# Side-chain requirements of a nanobody against a DUF4219 domain-containing protein

The target is a DUF4219 domain-containing protein from Pentapetalae: MASNNVPFQVPVLTKSNYDNWSLRMKAILGAHDVWEIVEKGFIEPENEGSLSQTQKDGLRDSRKRDKKALCLLYQGLDEDTFEKVVEATSAKEAWEKLRTSYKGADQVKKVRLKTLRG

The starting binder is a 121-residue nanobody: EVQLVESGGGLVQPGGSLRLSCAASGRIGSYILFGWFRQAPGKGRELVASIVRGGDIKYYPDSVEGRFTISRDNAKRMVYLQMNSLRAEDTAVYYCAAMRNTASGGSSEYWGQGTQVTVSS

The two are predicted to dock like this:
């Protein structure tokens, strides 16, 4: 079997695997040196023209890392889940939308199991 | 199902330019990601550009940043890779790829046949 270095091999997020998916995805994002930008985000300035060259360089790096993180995150989503986060303007926002969506799905599953046993 | 067909490869001198095209058929509107990959002899495939549906989010590795540009034309069902300032190390077979996942955790990857790009003086 020939080696396959395809970057499309991230874990796929489902309604039942968020906890495991999030741990594996954090590890992948960390390996690509982009977990920090997902976790902490960055500030998009309203007026870029007043920034120093050092500040412009830092902003460019942050934007590049953010887009890389978004591409990795989106690789693990089905179409319906992608539509929930497509309007996110940052990887941090997309990550938090995913957490909120799938944490709610876990709570519904937990309540249903109690009901069936009751 | 998606079929991808690349074109536009060829022989070019260092510093030259090529535009690769990827014609997509089938249900491409539902796909989240398209990418261009390359494979030099004896090496694995590496990503050189990706574009998220909607067109605003693009990624390039450092090796091609500033030289390569990915774009898509949804009306024509085309994905393009504009390659400028080509170097000998860009010599490879270039592949177009698309990816779609299902809610149950399945994954579908579609690949074109590849187009050869040779940068040689």
């Amino acid at each position: 079997m020939a080696s396959n270095n395809v970057p499309f091999q991230v874990p796929v997020l489902t309604k039942s695997n968020y906890d495991n998916w999030s741990l594996r995805m954090k590890a992948i994002l960390g390996a690509h040196d982009v977990w920090e930008i997902v976790e902490k985000g960055f500030i998009e300035p309203e007026n870029e023209g007043s920034l120093s060259q050092t500040q412009k360089d830092g902003l460019r790096d942050s934007r590049k890392r953010d887009k890389k993180a978004l591409c990795l995150l989106y690789q693990g989503l089905d179409e319906d889940t992608f539509e929930k986060v497509v309007e996110a303007t940052s990887a941090k926002e997309a990550w938090e939308k995913l957490r909120t969506s799938y944490k709610g799905a876990d709570q519904v599953k937990k309540v249903r199991l109690k009901t069936l046993r009751g | 199902e998606v079929q991808l067909v690349e074109s536009g490869g060829g022989l070019v001198q260092p510093g030259g330019s090529l535009r690769l095209s990827c014609a997509a058929s089938g249900r491409i509107g539902s796909y989240i990601l398209f990418g261009w990959f390359r494979q030099a002899p004896g090496k694995g495939r590496e990503l050189v550009a990706s574009i998220v549906r909607g067109g605003d989010i693009k990624y390039y590795p450092d090796s091609v940043e500033g030289r390569f540009t990915i774009s898509r034309d949804n009306a024509k069902r085309m994905v393009y890779l504009q390659m400028n300032s080509l170097r000998a190390e860009d010599t490879a077979v270039y592949y177009c790829a698309a990816m779609r996942n299902t809610a149950s955790g399945g994954s579908s990857e579609y690949w074109g046949q590849g187009t050869q790009v040779t940068v040689s003086s």

The site on the target includes a helical face running from basic K64, K67 and K68 past L70, C71 and Y74 to Q75. A loop at L77 and D78 leads to a second helical stretch bearing E79, F82, E83 and V86, and an N-terminal loop adds F8, Q9, V10 and V12.

All structures and binding effects described here are computed, and none is measured. Both chains are numbered sequentially, without an antibody numbering scheme. Mutations are always in the binder, and each mutant is made from and compared with the template, the best design so far.

## The CDR loops and the rim of the site

Set against the starting design, G54K/A103P/E109S is predicted to be the superior binder. In CDR2, G54 has no lasting contact, whereas K54 lies along target F82 and V86 and forms a salt bridge with E83. Lysine plausibly suits this spot because it combines a nonpolar stem with a charged tip. In CDR3, P103 trades a backbone hydrogen bond to target D78 for packing, and S109 gives up contact with target F8. All three mutations enter the template.

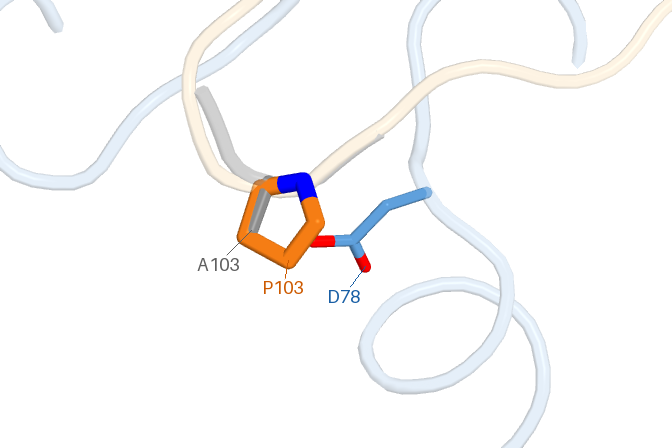
A103P beside target D78, with the old side chain gray, the new one orange and the target blue. Throughout, dashed lines are the polar contacts of just the one model drawn; the discussion ignores those that don't recur across predictions.

With this new baseline, G29S/I57V/K58T/S104D raises predicted affinity. The shorter V57 retains isoleucine's contacts with target K67, L70 and C71 and adds Y74, perhaps by sitting closer to the helix. The other three positions only graze the target, before and after. No mutation can be credited alone, and the set is kept.

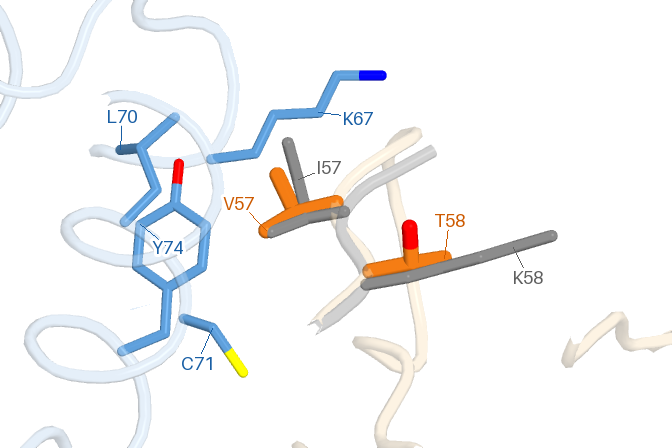
I57V and K58T with target K67, L70, C71 and Y74.

The modelled affinity of R53S/M99V/S108Y comes out ahead. S53 gives up arginine's salt bridge with target E83, but binder K54 now rests against that glutamate, which may make a second cation unnecessary. V99 keeps methionine's contact with target Q75 and releases F8, while Y108 gains a hydrogen bond to F8, backbone to backbone. The pose shifts, and this mutant becomes the template.

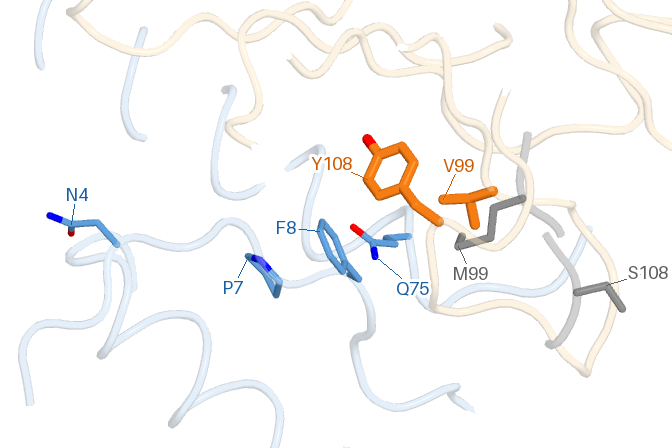
M99V and S108Y with target N4, P7, F8 and Q75.

With D56P/G106L, the binder is predicted to hold the target more tightly. Position 56 has no stable contact in either form. L106 loses glycine's backbone hydrogen bonds to target V10 and Q75 and merely brushes V12. The pose moves, however, bringing binder L33, A97 and V99 against target F8, and this nonpolar packing may compensate. Both mutations are carried forward.

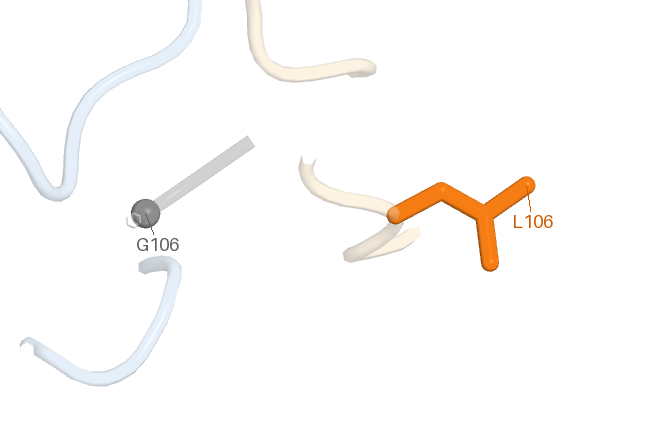
G106L, with the old binder laid onto the new pose and no target residue near enough to draw.

## The helical face

For V57Y/P103H, predicted binding deteriorates sharply. In the template, V57 sits against target K67 and L70, and P103 against D78. A tyrosine may be too large for the valine's place, but the mutant has no reliable modelled pose in which to check this.

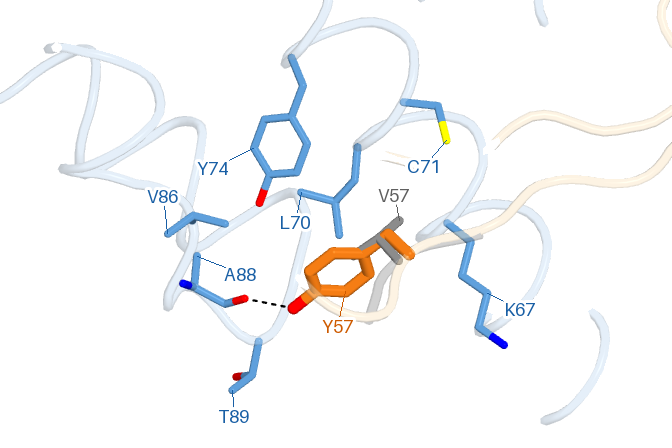
V57Y with target residues including K67, L70, C71 and Y74.

The I32V/Y59D/A98M/S107I mutant is likely a far looser binder by prediction, and its placement is uncertain. It shortens CDR1 residue I32, which spans target Y74 and F82, and removes the Y59 ring from target K64 and K68. Either could cost packing, although the added bulk at the lightly engaged positions 98 and 107 may also matter.

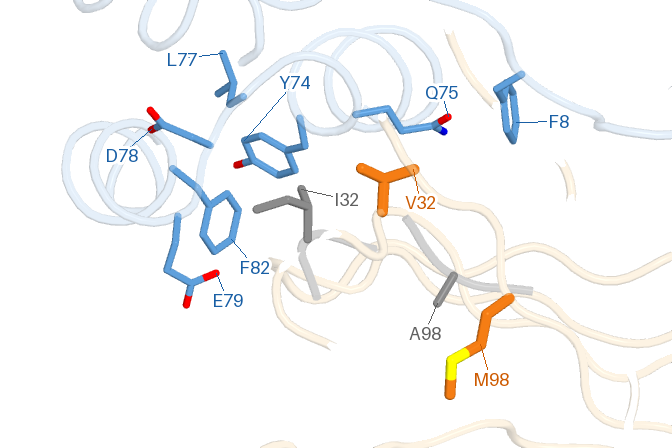
I32V and A98M with target residues including F8, Y74 and F82.

When T58H/A98N/P103F/G105A is set against the template, its computed binding is greatly inferior. Only P103 has a substantial contact to lose, with target D78. Every replacement is larger, so crowding is conceivable, but with no trustworthy pose the contacts cannot explain the result.

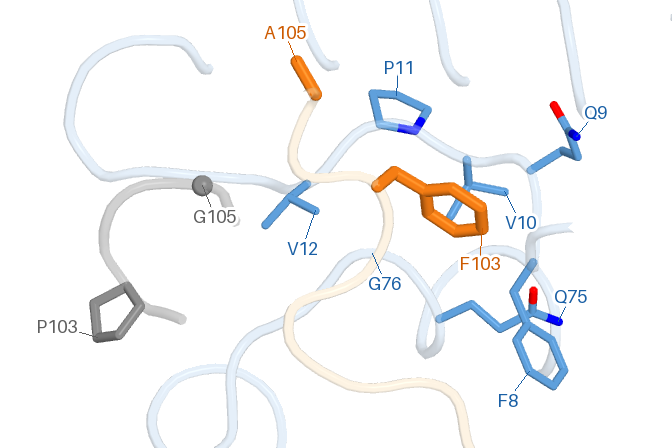
P103F and G105A laid onto the template's pose, with target F8 to V12, Q75 and G76.

Relative to the same baseline, S50I/Y59E lowers predicted affinity steeply. I50 only skims target C71 and Q75, where serine skimmed C71. E59 keeps tyrosine's contact with target K68 but loses K64, and forms no salt bridge with either. Binder L33 also leaves target C71, and binder E65 stops resting on K64. An acid seems a poor substitute for a ring beside these lysines, though I50 may share the blame.

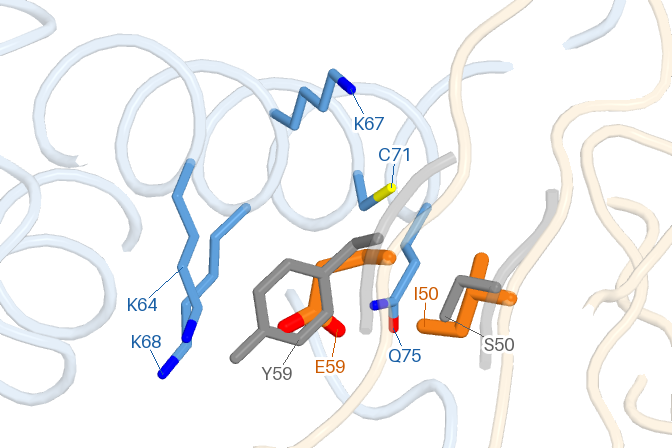
Y59E and S50I with target K64, K67, K68, C71 and Q75.

The modelled affinity of I32L/K54V/N101K/S107G comes out far behind, without a dependable pose. Valine cannot reproduce the K54 salt bridge to target E83, and leucine alters the shape presented to Y74 and F82. Lysine also replaces N101, which hydrogen-bonds to the target backbone at Q75 and L77. These possible costs cannot be separated.

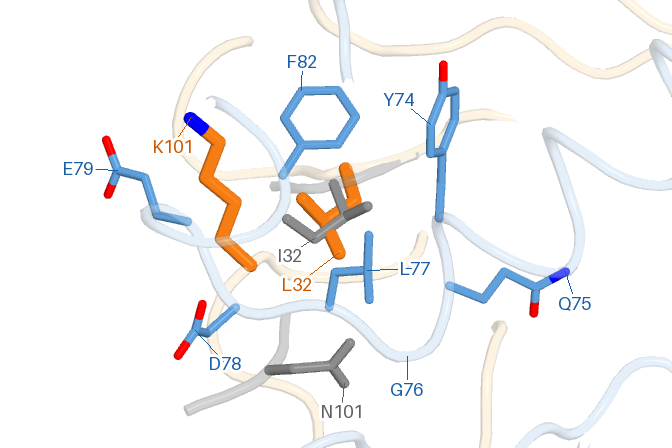
I32L and N101K with target Y74 to E79 and F82.

With V52Y/K54R/G105L, the binder is expected to bind much less tightly, and it cannot be placed with confidence. Arginine preserves the charge facing target E83. Steric trouble is therefore a likelier cause, since tyrosine enlarges a valine already against target Y74 and leucine replaces a glycine near V12 and T14.

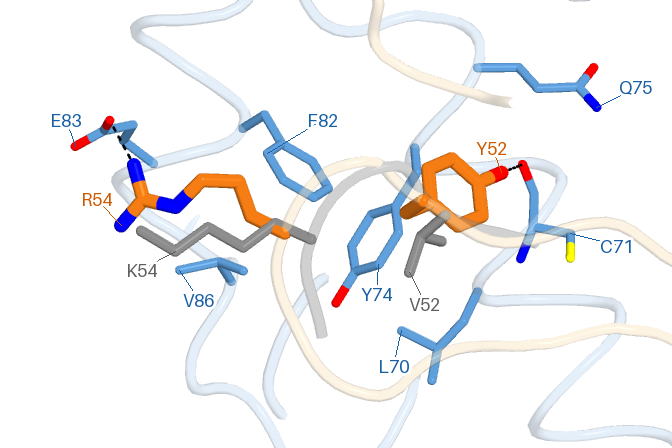
K54R and V52Y with target residues including Y74, F82, E83 and V86.

## CDR3 and the target's loops

For G55S/N101S/T102D/L106G, predicted binding improves. The restored G106 again forms backbone hydrogen bonds with target V10 and Q75. S101 gives up asparagine's bonds to the target backbone and settles against D78 and E79, while positions 55 and 102 offer little contact. As the pose shifts, binder L33, A97 and V99 leave target F8. Both directions of change at 106 thus appear in improved mutants, so its effect may depend on its neighbours. This mutant becomes the template.

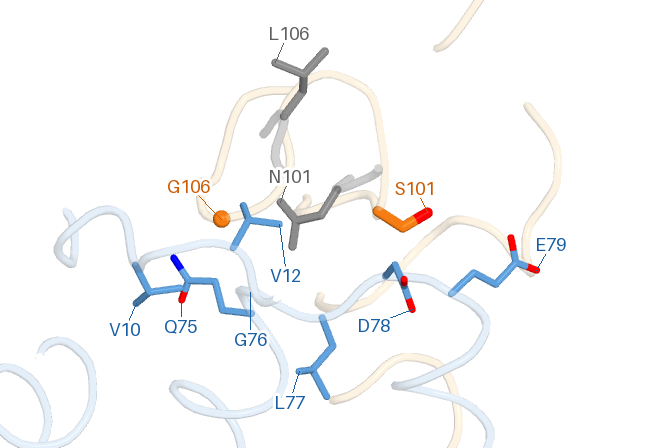
N101S and L106G with target V10, V12 and Q75 to E79.

The F34Y/K54L/V99L/S101N mutant is predicted to be far looser. L54 covers target F82 and V86 but forfeits the E83 salt bridge. L99 adds target F8 to its Q75 contact, N101 regains its bonds to the Q75 and L77 backbone, and position 34 stays unengaged. In the shifted pose, binder G106 loses its bond to target V10 and part of its bonding to Q75. These polar losses apparently outweigh the gains.

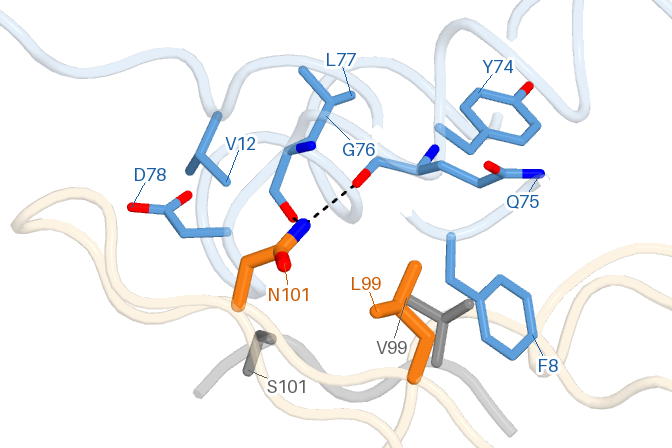
S101N and V99L with target F8, V12 and Y74 to D78.

Compared with the template, L33I/S50R/S101Y/G106L is much inferior in predicted binding and yields no credible pose. It reshapes L33, which lies on target C71 and Q75, and enlarges small residues facing C71, D78 and V10. Leucine at 106 is tolerated in an earlier template, so combined crowding is more plausible than that mutation alone.

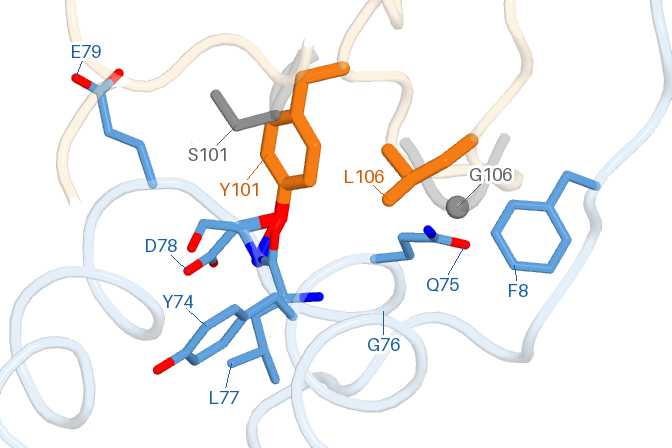
G106L and S101Y with target F8 and Y74 to E79.

Against the same baseline, L33M/S101N/P103S lowers computed affinity. M33 preserves leucine's contacts with target C71 and Q75, and position 103 is now off the target in both forms. N101 keeps serine's contact with target E79 but loses D78. That loss, or greater loop flexibility without proline, may contribute.

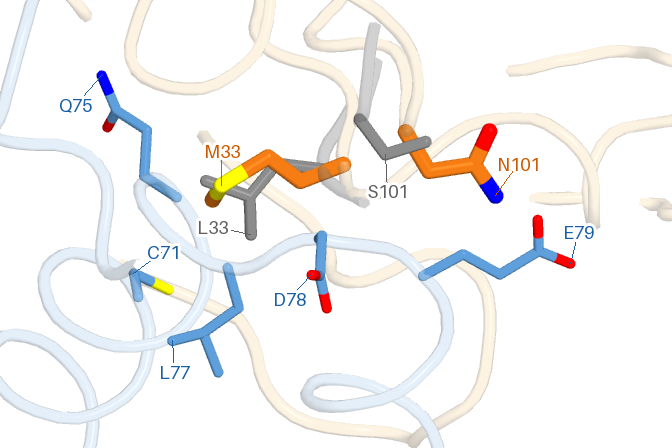
S101N and L33M with target C71, Q75, L77, D78 and E79.

The predicted affinity of V57I/S101N/D104G comes out behind. I57 still meets target K67 and L70, N101 still meets D78 and E79, and position 104 makes no lasting contact either way. The contacts do not explain the decline, though the recurrence of S101N in weaker mutants hints that serine suits this template better.

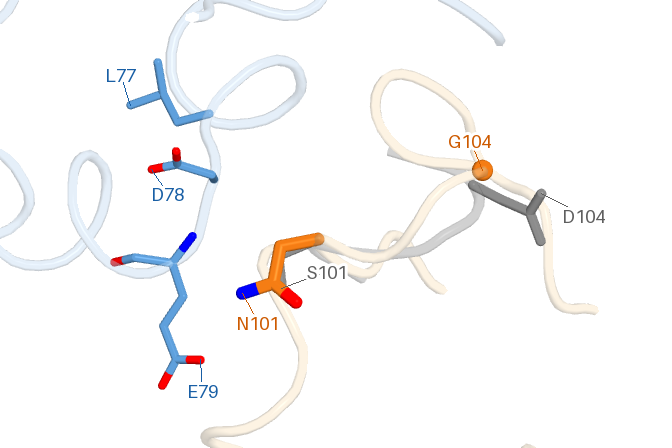
S101N and D104G with target L77, D78 and E79.

## The aromatic patch and its surroundings

With L33V/V52A/K54R, the binder is modelled to bind far less tightly. R54 keeps lysine's contacts, including the salt bridge to target E83. A52 retains target Y74 but no longer reaches F82, and V33 exchanges C71 and Q75 for F8 and Y74. The pose shifts, breaking the bond from binder G106 to target V10. The shortened side chains probably leave the helical face underfilled.

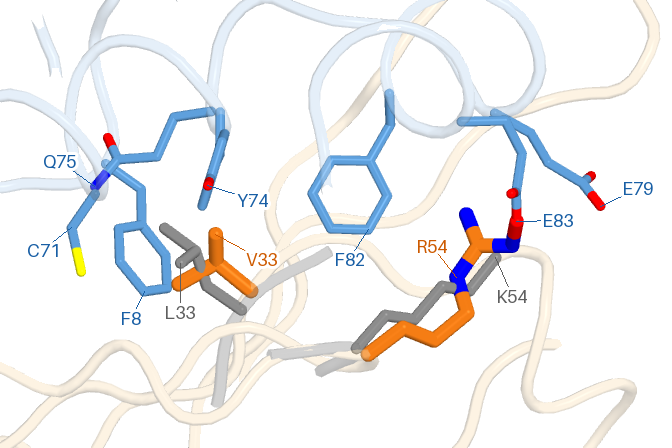
K54R and L33V with target residues including F8, C71, Y74, Q75, F82 and E83.

For I32S/S53V/V99L, predicted binding falls heavily, and no reliable pose emerges. Serine removes the nonpolar bulk that I32 sets against target Y74 and F82, a plausible cause. Enlarging S53 near target F82 and V99 at Q75 could add to the damage.

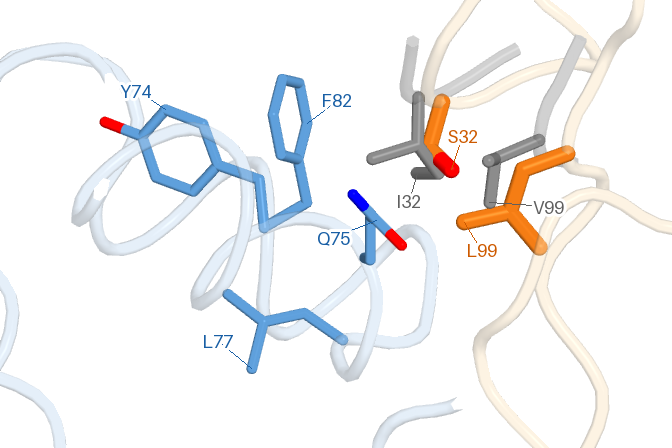
I32S and V99L with target Y74, Q75, L77 and F82.

The S50L/Y59E/G106L mutant is expected to be far looser, and its position on the target is unresolved. It adds bulk near target C71, replaces the ring against K64 and K68 with an acid, and removes the glycine bonded to V10 and Q75. Each change resembles one in another weak mutant, but none is isolated.

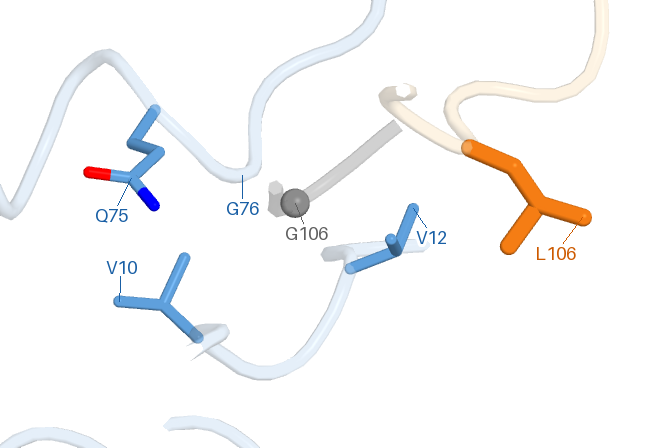
G106L laid onto the template's pose, with target V10, V12, Q75 and G76.

## What the target asks of a binder

The best design overall is the template established by G55S/N101S/T102D/L106G. It is predicted to bind far better than the starting nanobody, through a confidently modelled interface.

Its sequence is: EVQLVESGGGLVQPGGSLRLSCAASGRISSYILFGWFRQAPGKGRELVASIVSKSPVTYYPDSVEGRFTISRDNAKRMVYLQMNSLRAEDTAVYYCAAVRSDPDGGSYSYWGQGTQVTVSS

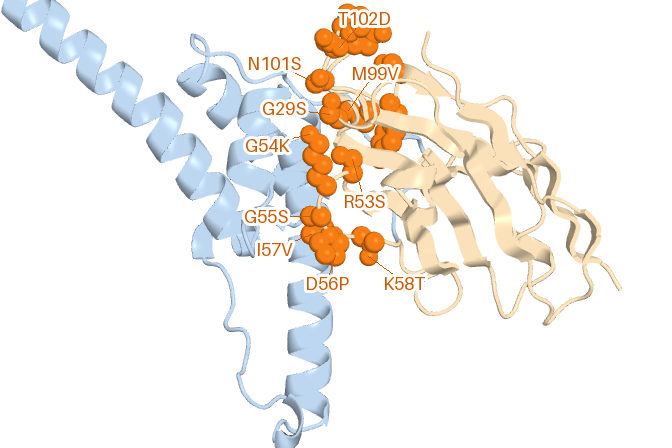
The final complex, with the target pale blue, the binder pale orange and side chains that differ from the start as orange spheres.

Because mutations always come in groups, preferences at single positions remain inferences. The predictions favor medium-sized aliphatic residues at the centre: binder I32 and V52 on target Y74 and F82, L33 on C71 and Q75, V57 on K67 and L70, and V99 on Q75. At one edge they favor lysine at binder position 54, lying across target F82 and pairing with E83. At the other, binder Y59 rests against target K64 and K68, while framework D62 and E65 form salt bridges with K64. In CDR3, the final pose favors small residues, with S101 against target D78 and E79 and G106 bonding through its backbone to V10 and Q75.

The predictions argue against acids at binder position 59, bulk at 50, aromatic residues at 52, 57 or 103, and loss of the charge at 54. Even conservative changes at 32 and 33 occur only in mutants predicted to be weaker, which suggests that this surface demands the right shape as well as hydrophobicity.